# Tuning a minibinder against DNA topoisomerase IV

A tyrosine on one of the target's strands lies beneath successive turns of the binder's first helix, amid a patch of hydrophobic side chains. The target is a Bacteroidota sequence assigned to DNA topoisomerase IV, possibly a single domain, and the binder has 64 residues. All structures and outcomes here are computed, not measured.

Target sequence: MRFFYLLLLLTLLSCYSTTRNCKDFKTGEFYSEVIIGDVLYKSTFSRSKNLQVEIYNKKTDSSQLRWINDCEVVFKTINPKNMAEQKDIHLKILTTTDSSYTYEYSYVGEIKKQKGIAYRVK

Starting binder: QEVVYQIYQRRQRRQQRRAERMRAVEIWARINPGGPSILEQAERQMEQEELEDELEDLRMLAAA

Co-folded model of the target and the binder:
């Protein structure tokens, strides 16, 4: 009997921890970081529903966004400069809080994923 | 010799891991614009790692 209550309680805790609201992160201004090879990389950007524009040294580079669903988006570079930039990138939001999300990304069709985190700036 | 073979194997693994990391940074830079600065920082760090690895290889050879 007591083990049944413990199992039931564990499932309730799991339900509380699985709330994800990806829609809140489709637009806005964000600060993102990732650790690759023990190095921290940081960036800021602005996103609208179908476009993402970088905020760096007042230069403008843009990607066209196509949301597959609320939590998954494909990035296409608008003016690709080389063959690597012609490849589309898939991003999937994994977890959310009120002000941040974690994500994974790769070229479309690749199995190995990298992970990062982004924070809402405003 | 055994030490030389160990250094060769380590160099092959390091080269592969470094290439994978650079590729990850290149993809990230496309979804998180910071542009050439991020790529330049990654290149400089990997160059420094290569120098540190070469020094470690030399220390292993000297101890053999």
């Amino acid at each position: 009997m007591r083990f049944f209550y413990l199992l039931l309680l564990l499932t309730l805790l799991s339900c509380y921890s699985t709330t994800r609201n990806c829609k809140d992160f489709k637009t806005g201004e964000f600060y993102s970081e990732v650790i690759i090879g023990d190095v921290l990389y940081k960036s800021t950007f602005s996103r609208s529903k179908n476009l993402q524009v970088e905020i760096y040294n007042k230069k403008t580079d843009s990607s066209q966004l196509r949301w597959i669903n609320d939590c998954e988006v494909v990035f296409k570079t608008i003016n690709p400069k080389n063959m690597a930039e012609q490849k589309d990138i898939h991003l999937k939001i994994l977890t959310t809080t009120d002000s941040s999300y974690t994500y994974e990304y790769s070229y479309v069709g690749e199995i190995k994923k990298q992970k990062g985190i982004a924070y809402r700036v405003k | 010799q055994e030490v030389v073979y160990q250094i060769y194997q380590r160099r092959q693994r390091r080269q592969q891991r470094r290439a994978e990391r650079m590729r990850a940074v290149e993809i990230w830079a496309r979804i998180n614009p910071g542009g050439p600065s991020i790529l330049e920082q990654a290149e400089r760090q990997m160059e420094q790692e290569e120098l540190e690895d070469e020094l470690e290889d030399l220390r292993m050879l000297a101890a053999a």

That tyrosine is target Tyr105. Every swap changes the binder, and each design is compared with the parent, the best design so far.

## 1. W28L

The binding outlook for W28L is likely negative. Binder Trp28, in the first helix, rests against target residues including Val34, Tyr41 and Tyr105, and hydrogen-bonds to Tyr103. With leucine, the binder has no reliable placement, perhaps because this side chain fits the patch poorly.

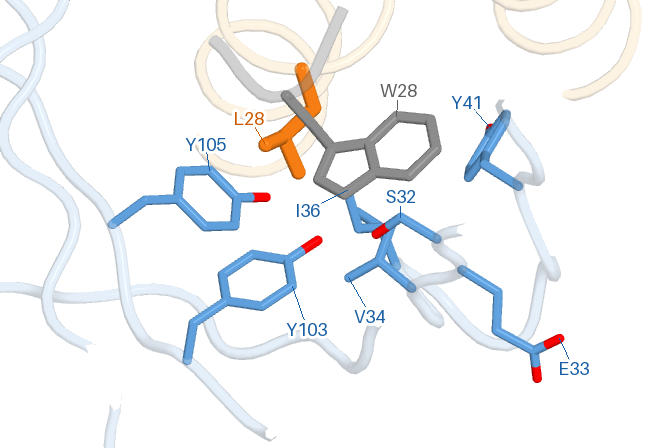
W28L overlaid on the parent's pose near target Val34, Tyr41 and Tyr105, with the old side chain gray, the new orange and target residues blue. Each close-up shows one of several predicted models, with close polar atoms joined by dashes; the discussion ignores those that don't recur across predictions.

## 2. R21T/W28V

R21T/W28V is expected to leave the complex about as strong, so the parent stays. Binder Thr21 keeps target Ile36 but loses Gly37, and Val28 reaches only target Val34 and Tyr105. New contacts may compensate: binder Ile31 meets target Leu91 and Tyr103, and binder Gly34 forms a backbone hydrogen bond with target Thr44.

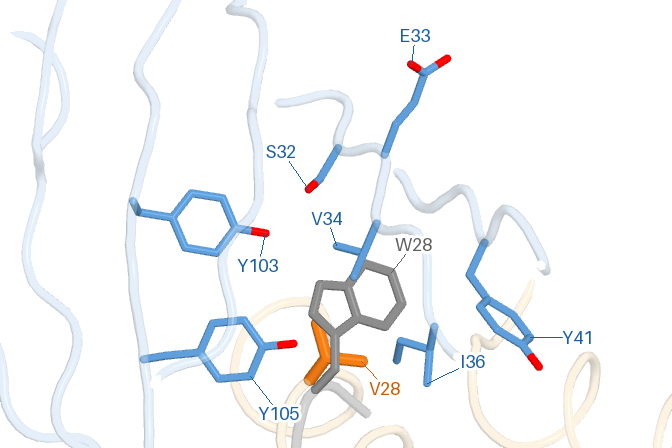
W28V beside target Val34, Tyr103 and Tyr105.

## 3. R21F

R21F is predicted to weaken binding. Binder Arg21, in the first helix, lies against target Ile36 and Gly37. A rigid ring may suit that spot poorly, but the variant's position is too uncertain to tell.

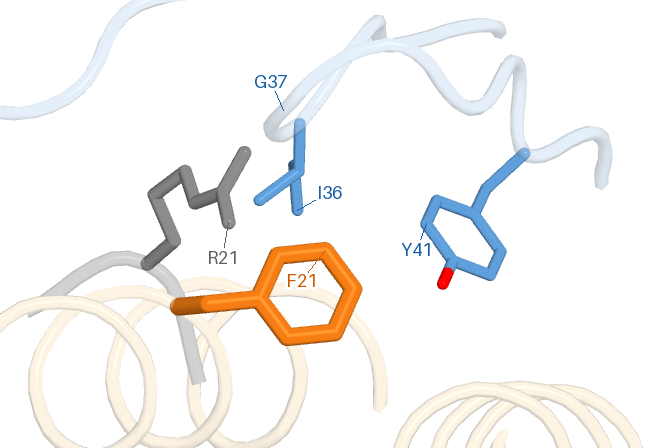
R21F near target Ile36, Gly37 and Tyr41.

## 4. I31M

Variant I31M is modelled as affinity-enhancing and becomes the parent. At the first helix's end, Met31 retains isoleucine's contacts with target Gln52, Phe75, Ile89 and Tyr105, and adds Leu91. The longer, flexible chain plausibly reaches further into this hydrophobic patch.

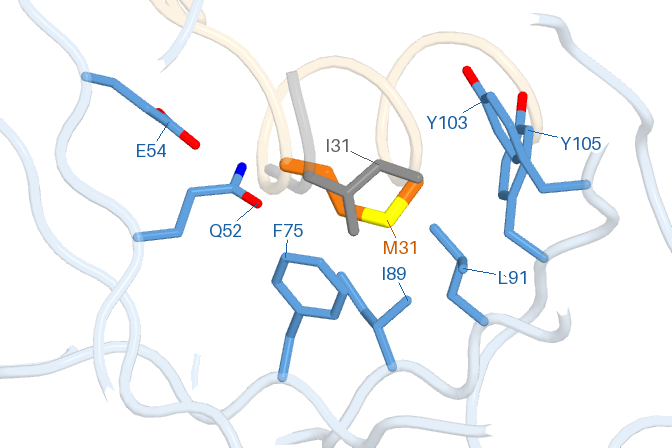
I31M among target Phe75, Ile89, Leu91 and Tyr105.

## 5. R23K/W28L/R30H/M31I

The R23K/W28L/R30H/M31I variant loses much of its predicted affinity and has no dependable pose. It repeats W28L, undoes I31M and replaces binder Arg30, which hydrogen-bonds to target Thr77 and nearby backbone. It also alters binder Arg23, the salt-bridge partner of target Glu110. The blame cannot be apportioned.

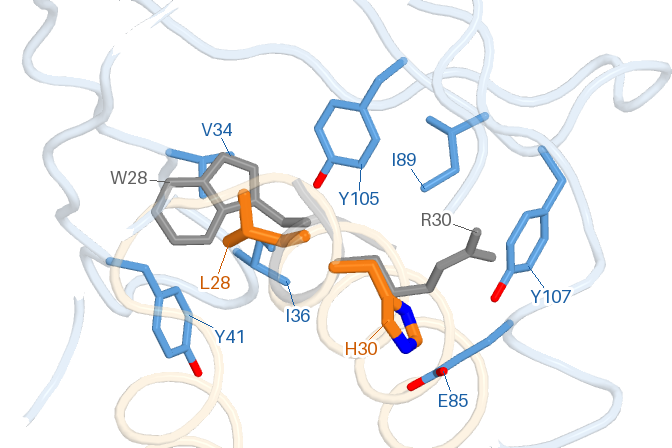
W28L and R30H overlaid on the parent's pose near target Val34, Glu85 and Ile89.

## 6. A24T

With A24T, predicted binding is essentially untouched, and the parent stays. Threonine in the first helix preserves alanine's packing against target Ile36 and Gln114 but loses the backbone hydrogen bond to Tyr105. A new contact between binder Gln41 and target Tyr41 may partly compensate.

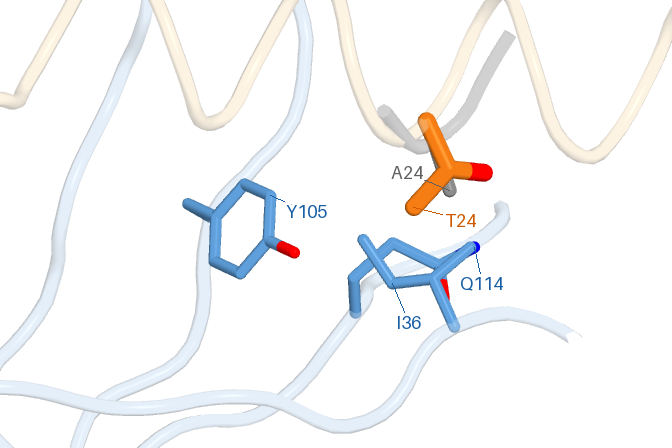
A24T beside target Ile36, Tyr105 and Gln114.

## 7. Q45H

The predicted binding outlook for Q45H is positive, and the swap is carried forward. Both side chains touch target Val39 from the second helix, and binder Gln41 now meets target Tyr41. Histidine's flat ring may cover the valine better.

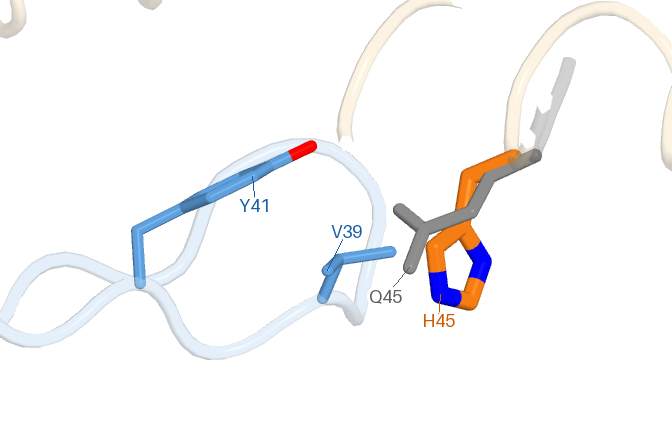
Q45H beside target Val39 and Tyr41.

## 8. A29M

A29M is expected to weaken the complex greatly. Neither side chain at this first-helix position touches the target consistently. Binder Ile27 loses target Ser106, but that also happens harmlessly with A24T, so the contacts leave this drop unexplained.

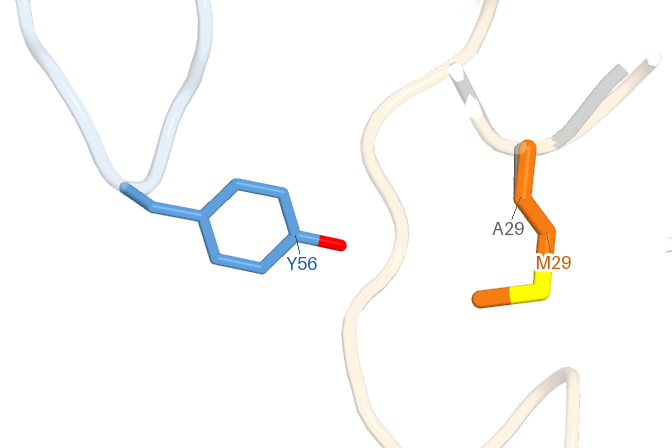
A29M with target Tyr56.

## 9. W28A

W28A sharply weakens predicted binding, leaving no trustworthy pose. A methyl group probably cannot replace the broad ring that covers target Val34, Tyr41 and Tyr105.

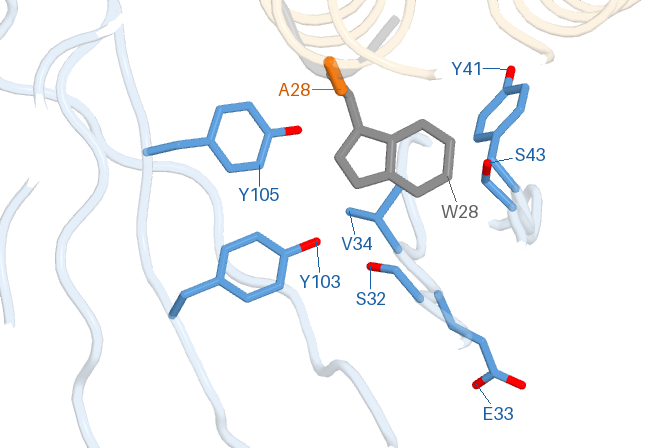
W28A overlaid on the parent's pose near target Val34, Tyr41 and Tyr105.

## 10. W28I

Variant W28I is computed to be affinity-lowering. The binder adopts a different pose, with Ile28 against target Val34 and Ile36 and a backbone hydrogen bond to Tyr105. Tryptophan's contacts with target Tyr41 and Tyr103 disappear, suggesting that isoleucine cannot hold the original arrangement.

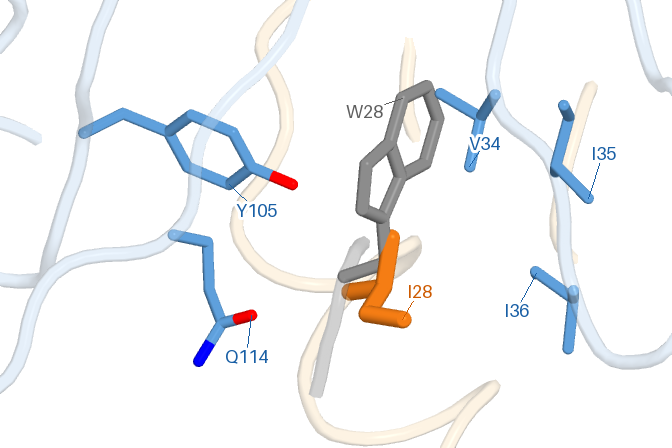
W28I near target Val34, Ile36 and Tyr105, with the old binder overlaid on the new pose.

## 11. G34N/I38M

The G34N/I38M variant loses predicted affinity. In the binder's loop, Asn34 grazes target Lys42, Ser43 and Tyr56, whereas glycine has no steady partner. Binder Met38, in the second helix, keeps target Tyr41, but binder Gln41 loses it. Reduced loop freedom or altered packing could be responsible.

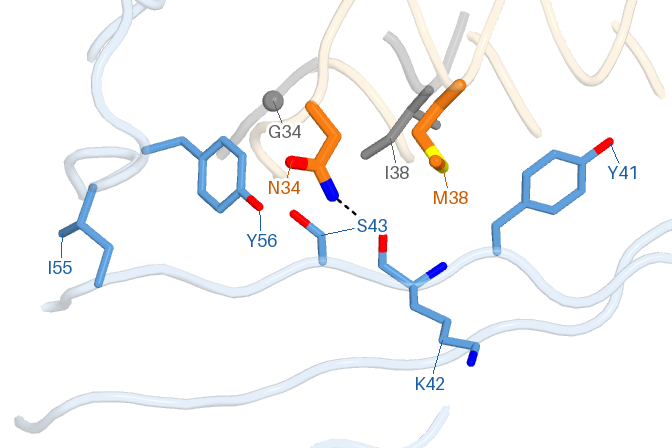
G34N and I38M near target Tyr41, Lys42, Ser43 and Tyr56.

## 12. W28F/P33R

With W28F/P33R, binding is predicted to improve, and both swaps enter the parent. Binder Phe28 still covers target Val34 and Tyr41, though it loses Tyr103 and Tyr105. In the loop, Pro33 touches only target Phe45, while Arg33 adds salt bridges to target Glu29 and Glu54 and hydrogen bonds to Ser43 and Thr44. That network is a tempting explanation, but neither swap is tested alone.

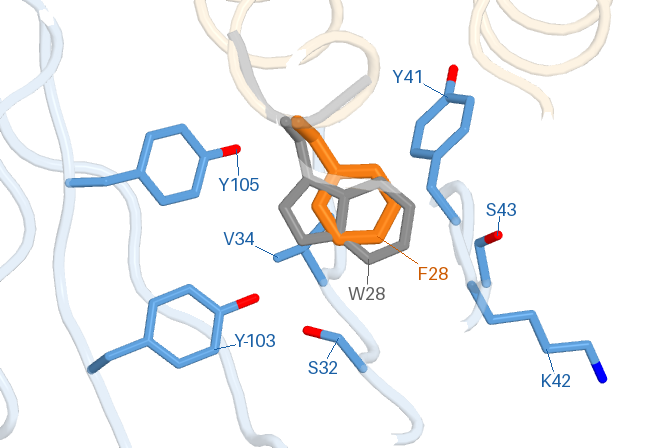
W28F among target Ser32, Val34, Tyr41 and Lys42.

## 13. F28Y

The predicted binding outlook for F28Y is strongly negative. Tyrosine gains hydrogen bonds to target Ser32, while binder Arg33 loses one to target Thr44. Accommodating the hydroxyl may cost more than its bonds repay, since a buried polar group must give up its water.

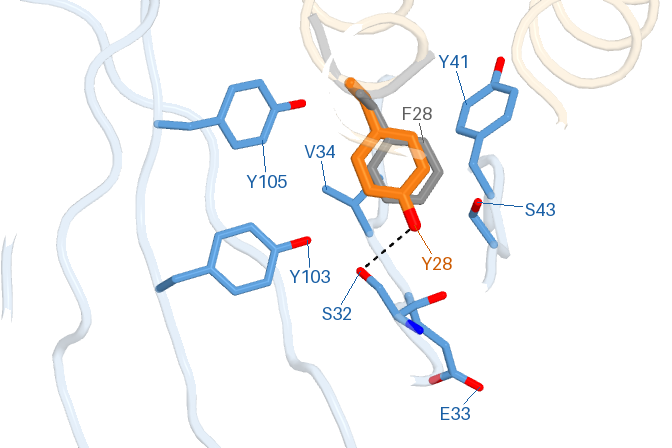
F28Y among target Ser32, Val34, Tyr41 and Tyr105.

## 14. P36E

P36E is expected to leave the complex's strength about unchanged, and the parent stays. At the start of the second helix, glutamate keeps proline's contact with target Tyr56 and adds Asn57, without evident benefit.

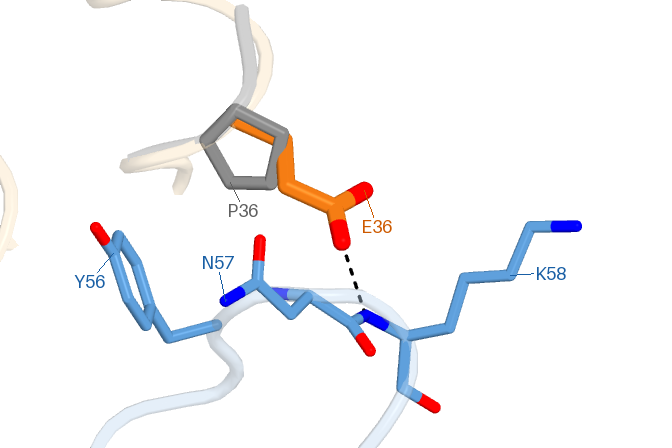
P36E near target Tyr56, Asn57 and Lys58.

## 15. E20D/N32D/A42S/E49M

E20D/N32D/A42S/E49M greatly weakens modelled binding, and the pose becomes uncertain. Shortening binder Glu20 could strain its salt bridge with target Lys112, while Asp32 brings negative charge toward target Glu54. Binder Ala42, against target Tyr41, turns polar, and Glu49, which skims target Gly37, loses its charge. No single cause is isolated.

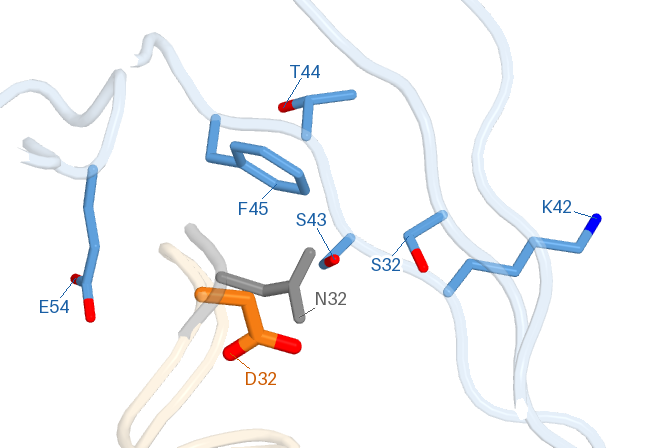
N32D near target Ser43, Thr44 and Glu54.

## 16. R23F/E26F/R33L/A42V

Variant R23F/E26F/R33L/A42V is predicted to be strongly affinity-lowering, with no reliable placement. Leucine cannot reproduce binder Arg33's salt bridges. The new phenylalanines near target Tyr107, or valine against target Tyr41, might also crowd the interface.

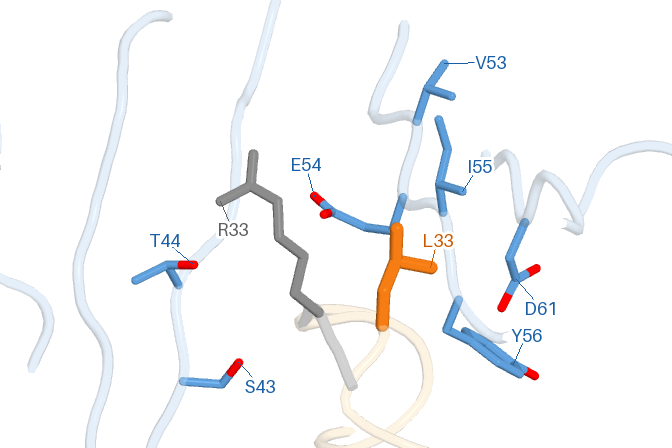
R33L overlaid on the parent's pose near target Ser43, Thr44 and Glu54.

## 17. N32G

The N32G variant roughly keeps its predicted affinity, so the parent stays. Binder Asn32 rests on target Ser43, whereas glycine only brushes that region. Binder Phe28 picks up target Glu33 and Ser43, possibly making up the difference.

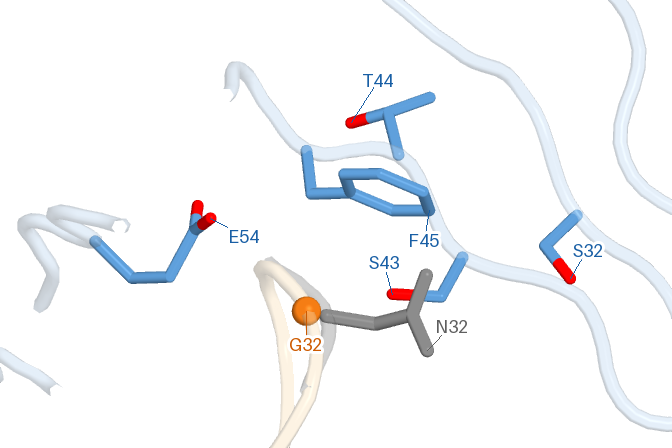
N32G beside target Ser43, Thr44 and Phe45.

## 18. R21E/R23E/N32G/P36E

With R21E/R23E/N32G/P36E, binding is expected to improve, and all the swaps are kept. Binder Glu21 retains target Ile36 and Gly37, and Glu23 retains target Tyr107 despite the like charge of nearby Glu110. Binder Gly32 and Glu36 make only light contact.

Packing grows elsewhere: binder Phe28, Arg33 and Ile38 gain target Ser43, Glu54 and Tyr41, respectively. N32G and P36E are each neutral alone, so the benefit may come from the arginine replacements or from the combination.

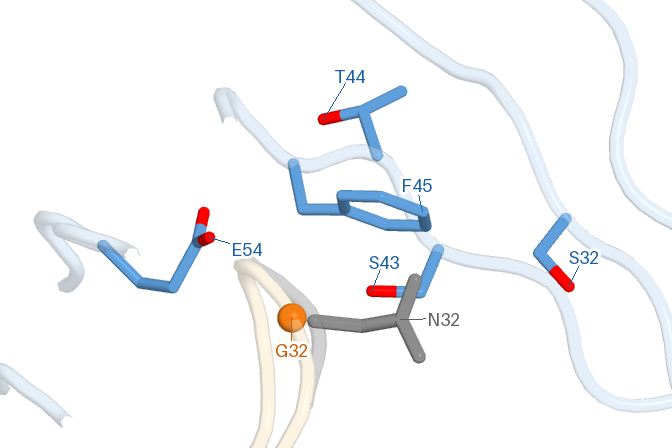
N32G near target Ser43, Phe45 and Glu54.

## What this target wants

Design 18 is the best overall, with far better predicted binding than the start. It carries R21E/R23E/W28F/I31M/N32G/P33R/P36E/Q45H.

Final binder: QEVVYQIYQRRQRRQQRRAEEMEAVEIFARMGRGGESILEQAERHMEQEELEDELEDLRMLAAA

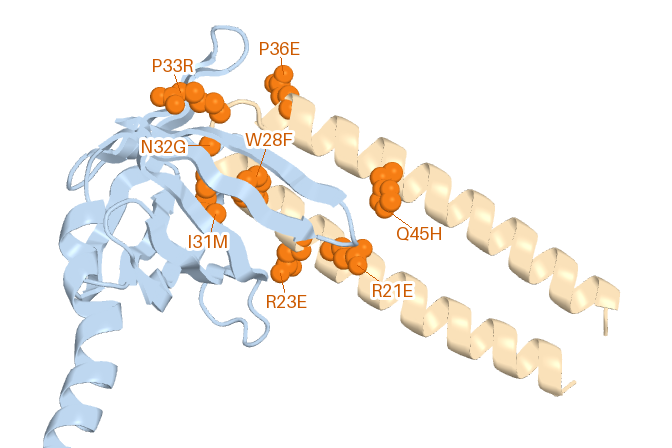
The final complex, with the target pale blue, the binder pale orange and side chains that differ from the start as orange spheres.

The predictions favor a hydrophobic face on the binder's first helix. Ala24, Val25 and Ile27 cover the region around target Ile36 and Tyr105, and methionine at 31 reaches target Leu91. Binder position 28 does best with tryptophan, or with phenylalanine alongside Arg33, although valine is tolerated together with R21T.

Around this core, the favored design pairs binder Arg33 with target Glu29 and Glu54, binder Arg30 with target Thr77 and nearby backbone, and binder Glu20 with target Lys112, though none is tested alone. The second helix covers target Tyr41, and histidine is preferred to glutamine at binder position 45, against target Val39.

The predictions disfavor alanine, leucine, isoleucine or tyrosine at binder position 28, phenylalanine at 21 and methionine at 29, as well as the combined swaps that disturb those polar partners.